# Replacements in a minibinder against a Natrinema Roadblock/LAMTOR2 domain protein

Target, a Roadblock/LAMTOR2 domain-containing protein from Natrinema: MGTIENTSTFAEFDADAVLEKLREIAGGQILTVAEYDAETYNIMYMDDQMGHQLGDAVDIEELADRIHSDYRLDFTEKEMYEDVYSELGEVRAFAVFFEGNTIFRFVGETTGLYVSLTMDAPFNAVIEAVSDIIEDA

Starting binder, 82 residues: SELLEKARRNAKELRELIERIDRGEKVKIKKIEPVVGRAGGKNYAIIVPIVGLSNVDQEILRRQLKDLLELVEELIEFLESR

In silico complex, binder last:
Amino acid sequence: MGTIENTSTFAEFDADAVLEKLREIAGGQILTVAEYDAETYNIMYMDDQMGHQLGDAVDIEELADRIHSDYRLDFTEKEMYEDVYSELGEVRAFAVFFEGNTIFRFVGETTGLYVSLTMDAPFNAVIEAVSDIIEDA
Amino acid sequence: SELLEKARRNAKELRELIERIDRGEKVKIKKIEPVVGRAGGKNYAIIVPIVGLSNVDQEILRRQLKDLLELVEELIEFLESR
């Protein structure tokens, strides 16, 4: 399976500009970029090696559906943290570290951006650069 | 505040993990409390627990833990200055 590349279709922010910035900062460390909301997702980029390791297209779609079923709840979790920790202000991102990769979810009001990078990607630079682009929207 | 106390707990745990790596221990992280932080003069980022980092290069892990600690320390500084 080759590289997946699709343009943004529904994000509230300029997800195409985010992907371009990520290529500048992280280059070959980008594994997957997808826009999502509570109902659906659109895989904007998936690295060729990632697709090959995951198997055929059916397995990829099943994995993506399972991942989305967890992250579609991010918008509720964002509101919860903003209520519980009022001093925090707007929550803009969630992140998790797995063996082999780091996953960011940049969360707006109703749409978000899922970004998976290799473990040694420049964590703080990614957060700052992506947040700057999302905030300009 | 609850956020300041949470940020302080986050920082303490992250420092302890880094110190273990610096002592030469192979650190394996199964779960930590969610981390909160601040970067670029803005409040961010609720960082969900690290899971399954049992075979990660320790130098890479140390750098990531230090990056997280910087986000937390920026938040603490912000909250203490208010």

The site centered on a target strand running from Ala93 to Phe98, flanked by loops and helices. The binder's second strand lay against it, its first helix met target Tyr85, Glu87 and Leu88, and its second helix covered target Phe97, Phe123 and Asn124.

All structures and effects described here came from computational predictions assessed at the interface, not from measurements. Each mutant was built on and compared with the current lead, the best design up to that point.

## Gly40 to Thr, Ala45 to Ser

With threonine in place of Gly40 and serine in place of Ala45, the mutant underperformed badly in silico and could not be placed reliably. Loop residue Gly40 had only grazed target Glu128, and strand residue Ala45 target Ala93, so the contacts did not explain the loss.

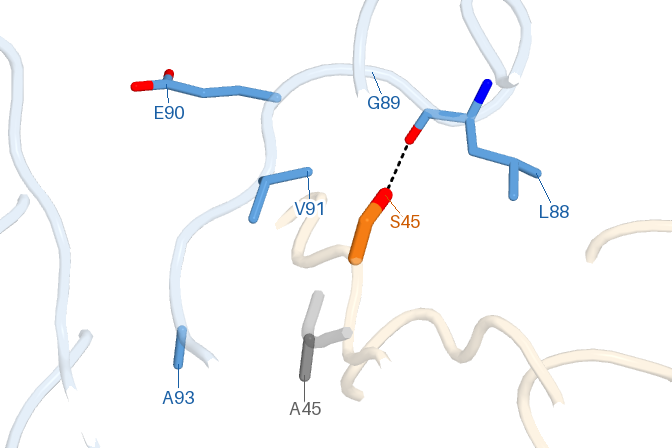
Serine in place of Ala45 near target Leu88, Val91 and Ala93, with the old side chain gray, the new one orange and target residues blue. Only one of the repeated predictions is pictured each time, with dashes for its possible hydrogen bonds; the text counts only contacts that most of the models share.

## Leu53 to Arg, Val56 to Ile

Arginine in place of Leu53 and isoleucine in place of Val56 were predicted to impair binding, and the pose became uncertain. These loop residues had both touched target Glu99, with Leu53 also against Phe97 and Phe98. A charged side chain may have suited that aromatic patch poorly.

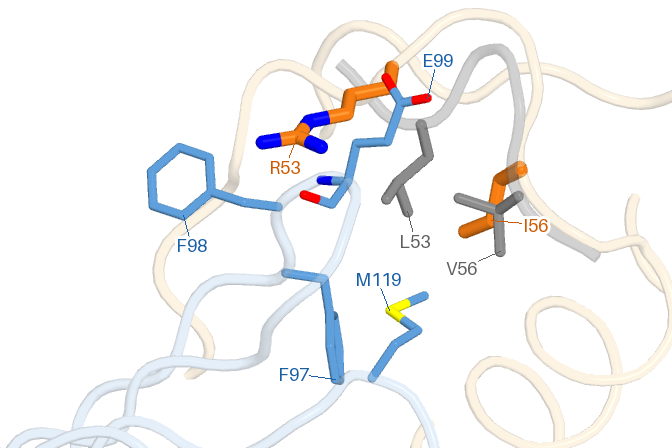
Arg53 and Ile56, overlaid on the earlier pose, near target Phe97, Phe98 and Glu99.

## Ile46 to Thr, Glu70 to Arg

A mutant carrying threonine in place of Ile46 and arginine in place of Glu70 was predicted to bind far worse, with no dependable pose. Strand residue Ile46 had rested against target Tyr81, Leu88 and Val91, whereas helical Glu70 scarcely reached Asn124. Lost hydrophobic packing was the likelier cause.

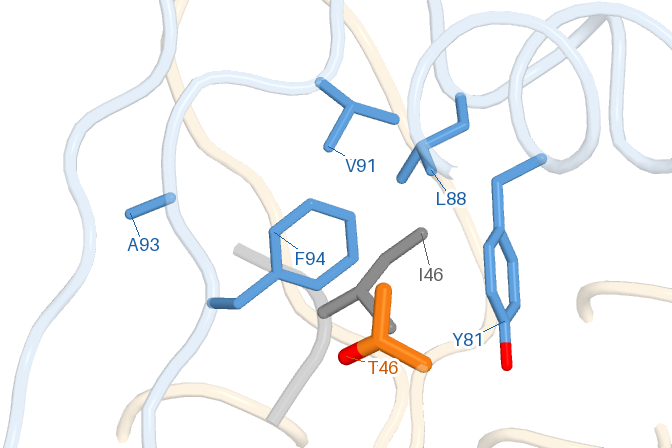
Threonine in place of Ile46, overlaid on the earlier pose, near target Tyr81, Leu88 and Val91.

## Ile50 to Leu, Leu68 to Glu

Leucine in place of Ile50 with glutamate in place of Leu68 was predicted to be severely damaging and left the binding mode unresolved. Strand residue Ile50 had only brushed target Phe97, but helical Leu68 had sat against Phe97 and Phe123, where burying a carboxylate would probably be costly.

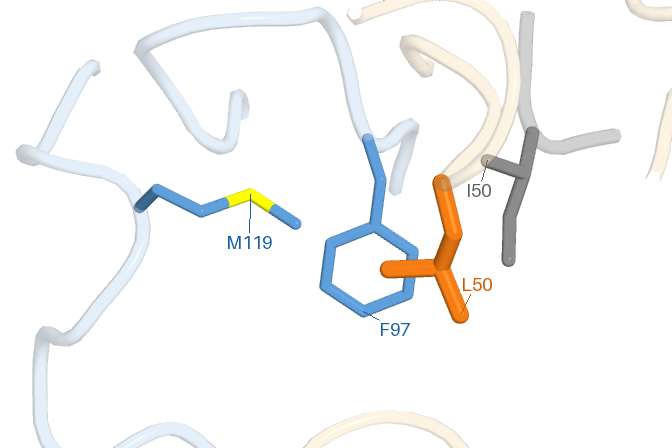
Leucine in place of Ile50, overlaid on the earlier pose, near target Phe97 and Met119.

## Ile50 to Leu, Leu61 to Tyr

Pairing leucine in place of Ile50 with tyrosine in place of Leu61 gave a mutant that underperformed in silico, again without a trustworthy pose. Ile50 had been marginal at target Phe97 and helical Leu61 had no persistent partner on the target, so the contacts offered no explanation.

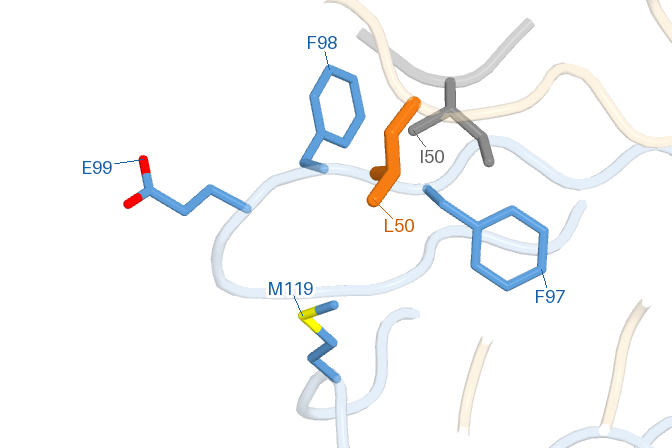
Leucine in place of Ile50 near target Phe97, Phe98 and Met119.

## Tyr44 to Gln, Leu68 to Phe

Glutamine in place of Tyr44 and phenylalanine in place of Leu68 were predicted to impair binding severely, and no reliable complex emerged. The loop lost a ring that had lain against target Arg92 and Ser131, while the helix gained one that may have crowded target Phe97 and Phe123.

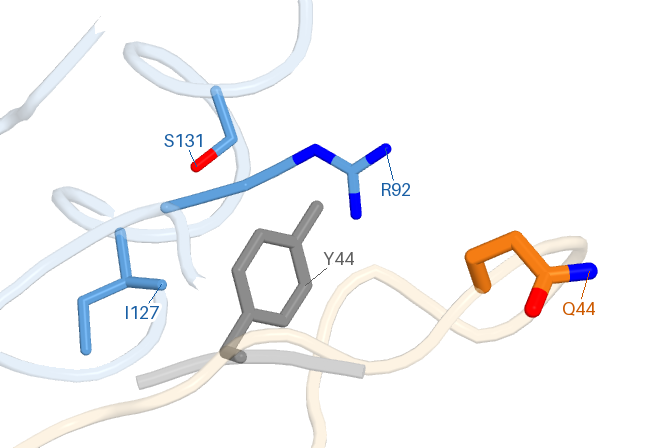
Glutamine in place of Tyr44, overlaid on the earlier pose, near target Arg92 and Ser131.

## Leu3 to Phe, Leu53 to Met

With phenylalanine in place of Leu3 and methionine in place of Leu53, the binder was predicted to bind worse, and its position was doubtful. Helical Leu3 had fitted against target Tyr85, Glu87 and Leu88, and Leu53 against Phe97, Phe98 and Glu99. Both replacements were hydrophobic, suggesting that shape mattered at one or both positions.

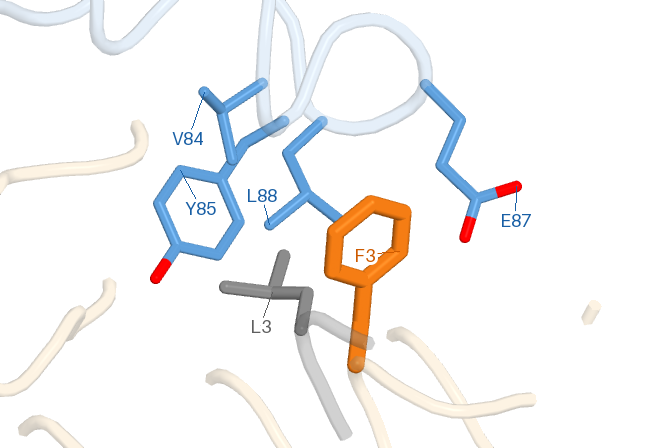
Phenylalanine in place of Leu3 near target Tyr85, Glu87 and Leu88.

## Val48 to Pro

Proline in place of Val48 was predicted to be highly damaging on its own, leaving no credible pose. The valine had contacted target Phe94 from the middle of the binder's second strand. Proline restricts the backbone and lacks an amide hydrogen, so it probably distorted that strand.

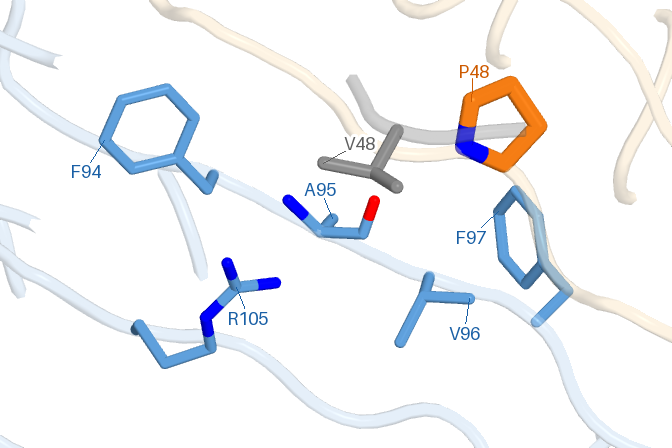
Proline in place of Val48, overlaid on the earlier pose, near target Phe94, Ala95 and Val96.

## Val36 to Ile, Ser54 to Glu

The mutant with isoleucine in place of Val36 and glutamate in place of Ser54 outperformed the current lead in silico and succeeded it. In the first strand, Val36 had made no lasting target contact, but the larger isoleucine reached target Tyr81, Tyr85 and Leu88. Loop position 54 still only skimmed target Glu99. The added hydrophobic packing was the plausible source of the gain, although neither replacement was tested alone.

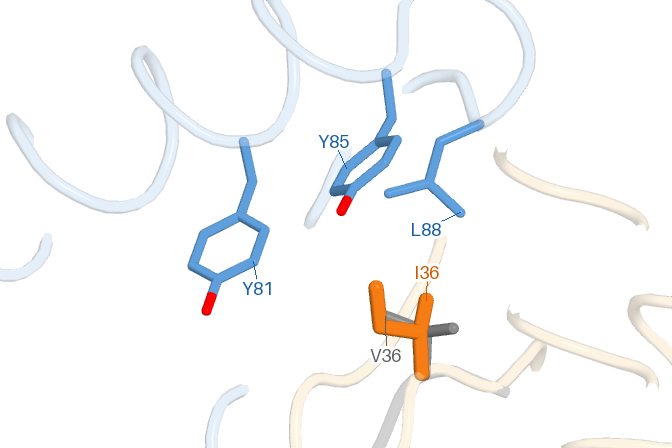
Isoleucine in place of Val36 near target Tyr81, Tyr85 and Leu88.

## Ile46 to Thr

Threonine in place of Ile46, this time alone, was predicted to impair binding greatly and gave no settled pose. In the current lead, the isoleucine lay against target Ala93 and Ile127. Threonine is also branched but is smaller and polar, which suggested that this position needed nonpolar bulk.

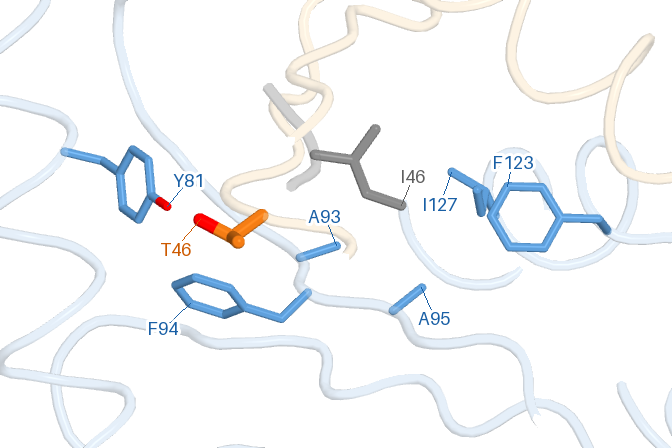
Threonine in place of Ile46, overlaid on the earlier pose, near target Ala93 and Ile127.

## Glu13 to Ile, Leu68 to Val

Isoleucine in place of Glu13 and valine in place of Leu68 were predicted to be advantageous, and both were carried forward. Position 13, in the first helix, had no steady target contact before or after. Val68 kept target Phe97 but lost Phe123, and binder Arg63 gained a salt bridge to target Asp120. A smaller nonpolar side chain may have let the helix settle differently, though the contacts did not clearly account for the gain.

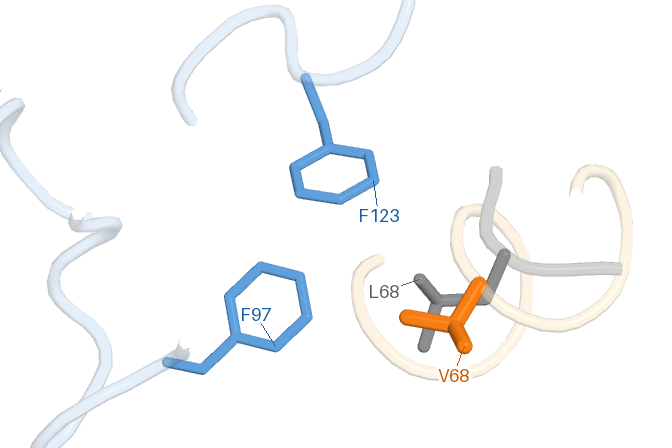
Valine in place of Leu68 near target Phe97 and Phe123.

## Lys42 to Arg, Leu79 to Phe

With arginine in place of Lys42 and phenylalanine in place of Leu79, the mutant underperformed by a wide margin in silico. Loop position 42 kept its salt bridge to target Asp132, and helical position 79 stayed against target Glu87. Binder Arg63 lost its bridge to target Asp120, but the contacts otherwise left so large a drop unexplained.

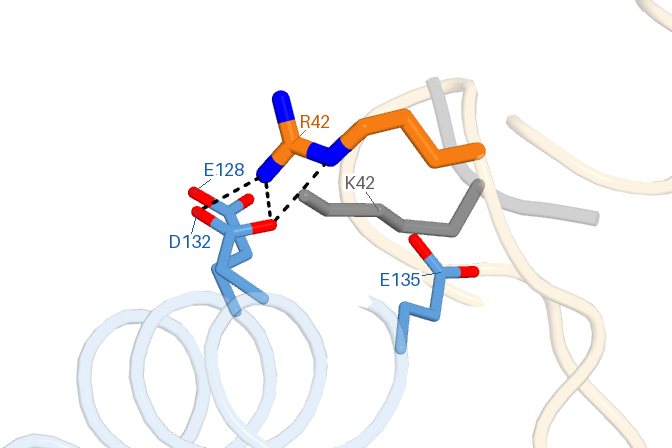
Arginine in place of Lys42 near target Glu128, Asp132 and Glu135.

## Asp67 to Leu

Leucine in place of Asp67 was predicted to make binding much worse, and the complex was no longer well defined. The helical aspartate had lain against target Phe123, which might have seemed to invite a hydrophobic residue. A short polar group may instead have suited this spot beside target Asn124.

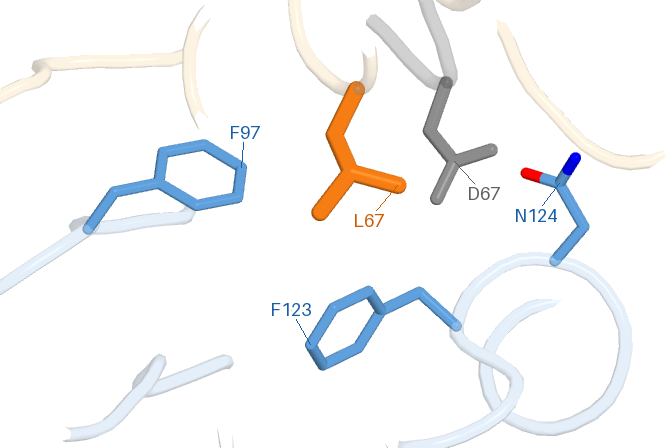
Leucine in place of Asp67 near target Phe123 and Asn124.

## Gly40 to Pro, Lys42 to Arg

Proline in place of Gly40 with arginine in place of Lys42 was predicted to improve binding, and this mutant became the current lead. Pro40 lightly touched target Ile127, where glycine had made no steady contact. Arg42 kept the salt bridge to target Asp132, added one to Glu135 and lay against Ser131, while binder Asn43 gained a backbone hydrogen bond to target Glu135. Since Arg42 had also appeared in a poor mutant, proline may have helped by shaping the loop toward this acidic helix.

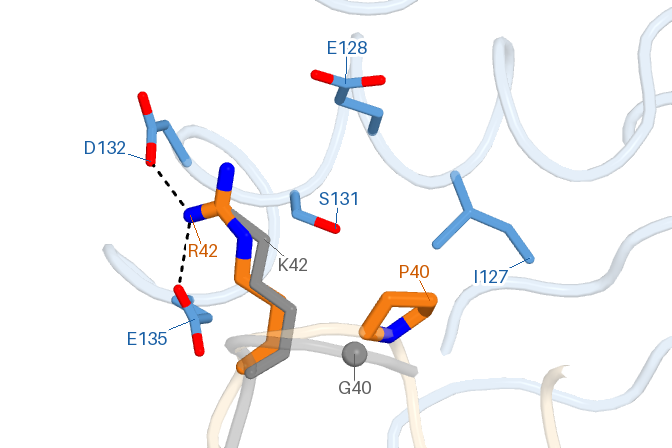
Pro40 and Arg42 near target Ile127, Ser131, Asp132 and Glu135.

## Leu3 to Tyr, Val51 to Ile

A mutant with tyrosine in place of Leu3 and isoleucine in place of Val51 was predicted to bind worse. Tyr3 kept target Tyr85 and Leu88 but lost Glu87. Strand position 51 went from grazing target Phe97 to resting on Phe98, and binder Gln64 lost a hydrogen bond to the backbone of target Gly100. Both mutants with a ring at position 3 had now fallen short, though each carried another replacement.

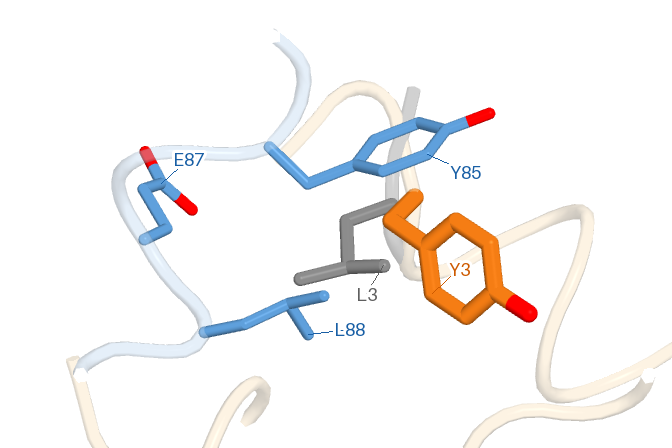
Tyrosine in place of Leu3 near target Tyr85, Glu87 and Leu88.

## Pro49 to His

Histidine in place of Pro49 outperformed the current lead in silico and was retained. Proline had only rested against target Val96. Histidine kept that contact and formed backbone hydrogen bonds with target Ala95 and Phe97. Binder Val51 also paired with the Phe97 backbone, and binder Val48 gained contacts with target Phe97 and Phe123. Restoring the amide hydrogen probably extended the strand pairing, so the benefit may have owed more to removing proline than to histidine itself.

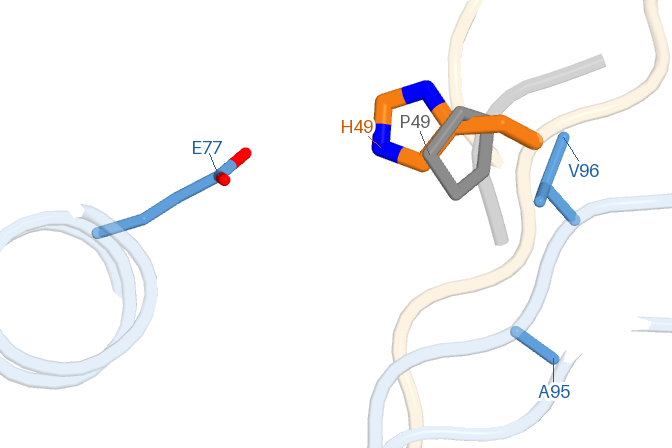
Histidine in place of Pro49 near target Glu77, Ala95 and Val96.

## The resulting design

The histidine mutant was the best design overall, with a confidently modelled interface, and was predicted to bind far better than the start. It carried Ile13, Ile36, Pro40, Arg42, His49, Glu54 and Val68.

Final binder: SELLEKARRNAKILRELIERIDRGEKVKIKKIEPVIGRAPGRNYAIIVHIVGLENVDQEILRRQLKDVLELVEELIEFLESR

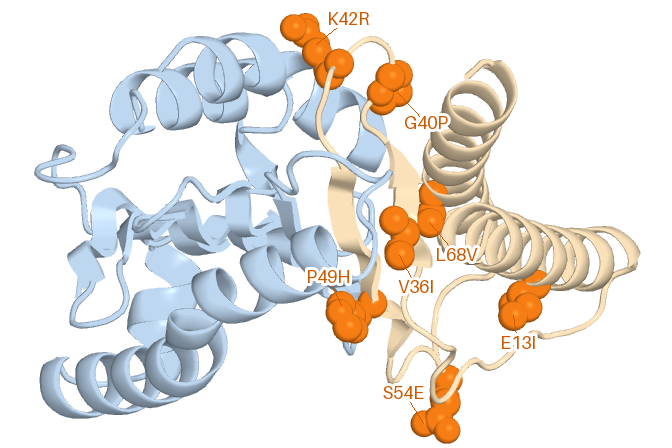
The whole final complex, with the target pale blue, the binder pale orange and side chains that differ from the start as orange spheres.

## What this target wants from a binder

The predictions favored an unbroken binder strand from Ala45 to Val51, hydrogen-bonded to the target backbone between Glu90 and Phe97. They disfavored proline at 48 or 49 and threonine at 46, where isoleucine met target Ala93, Phe104 and Ile127.

Aliphatic side chains were favored around that strand: binder Leu3 and Ile36 at target Tyr85 and Leu88, and binder Leu53 and Val68 at target Phe97. Mutants with rings at 3, 68 or 79, or charges at 53 or 68, fared worse, although those replacements always came in pairs.

At the edges, the models favored binder Arg42, alongside Pro40, facing target Asp132 and Glu135, and retained Tyr44 against target Arg92. They also favored aspartate over leucine at binder position 67, where it hydrogen-bonded to target Asn124 in the final model.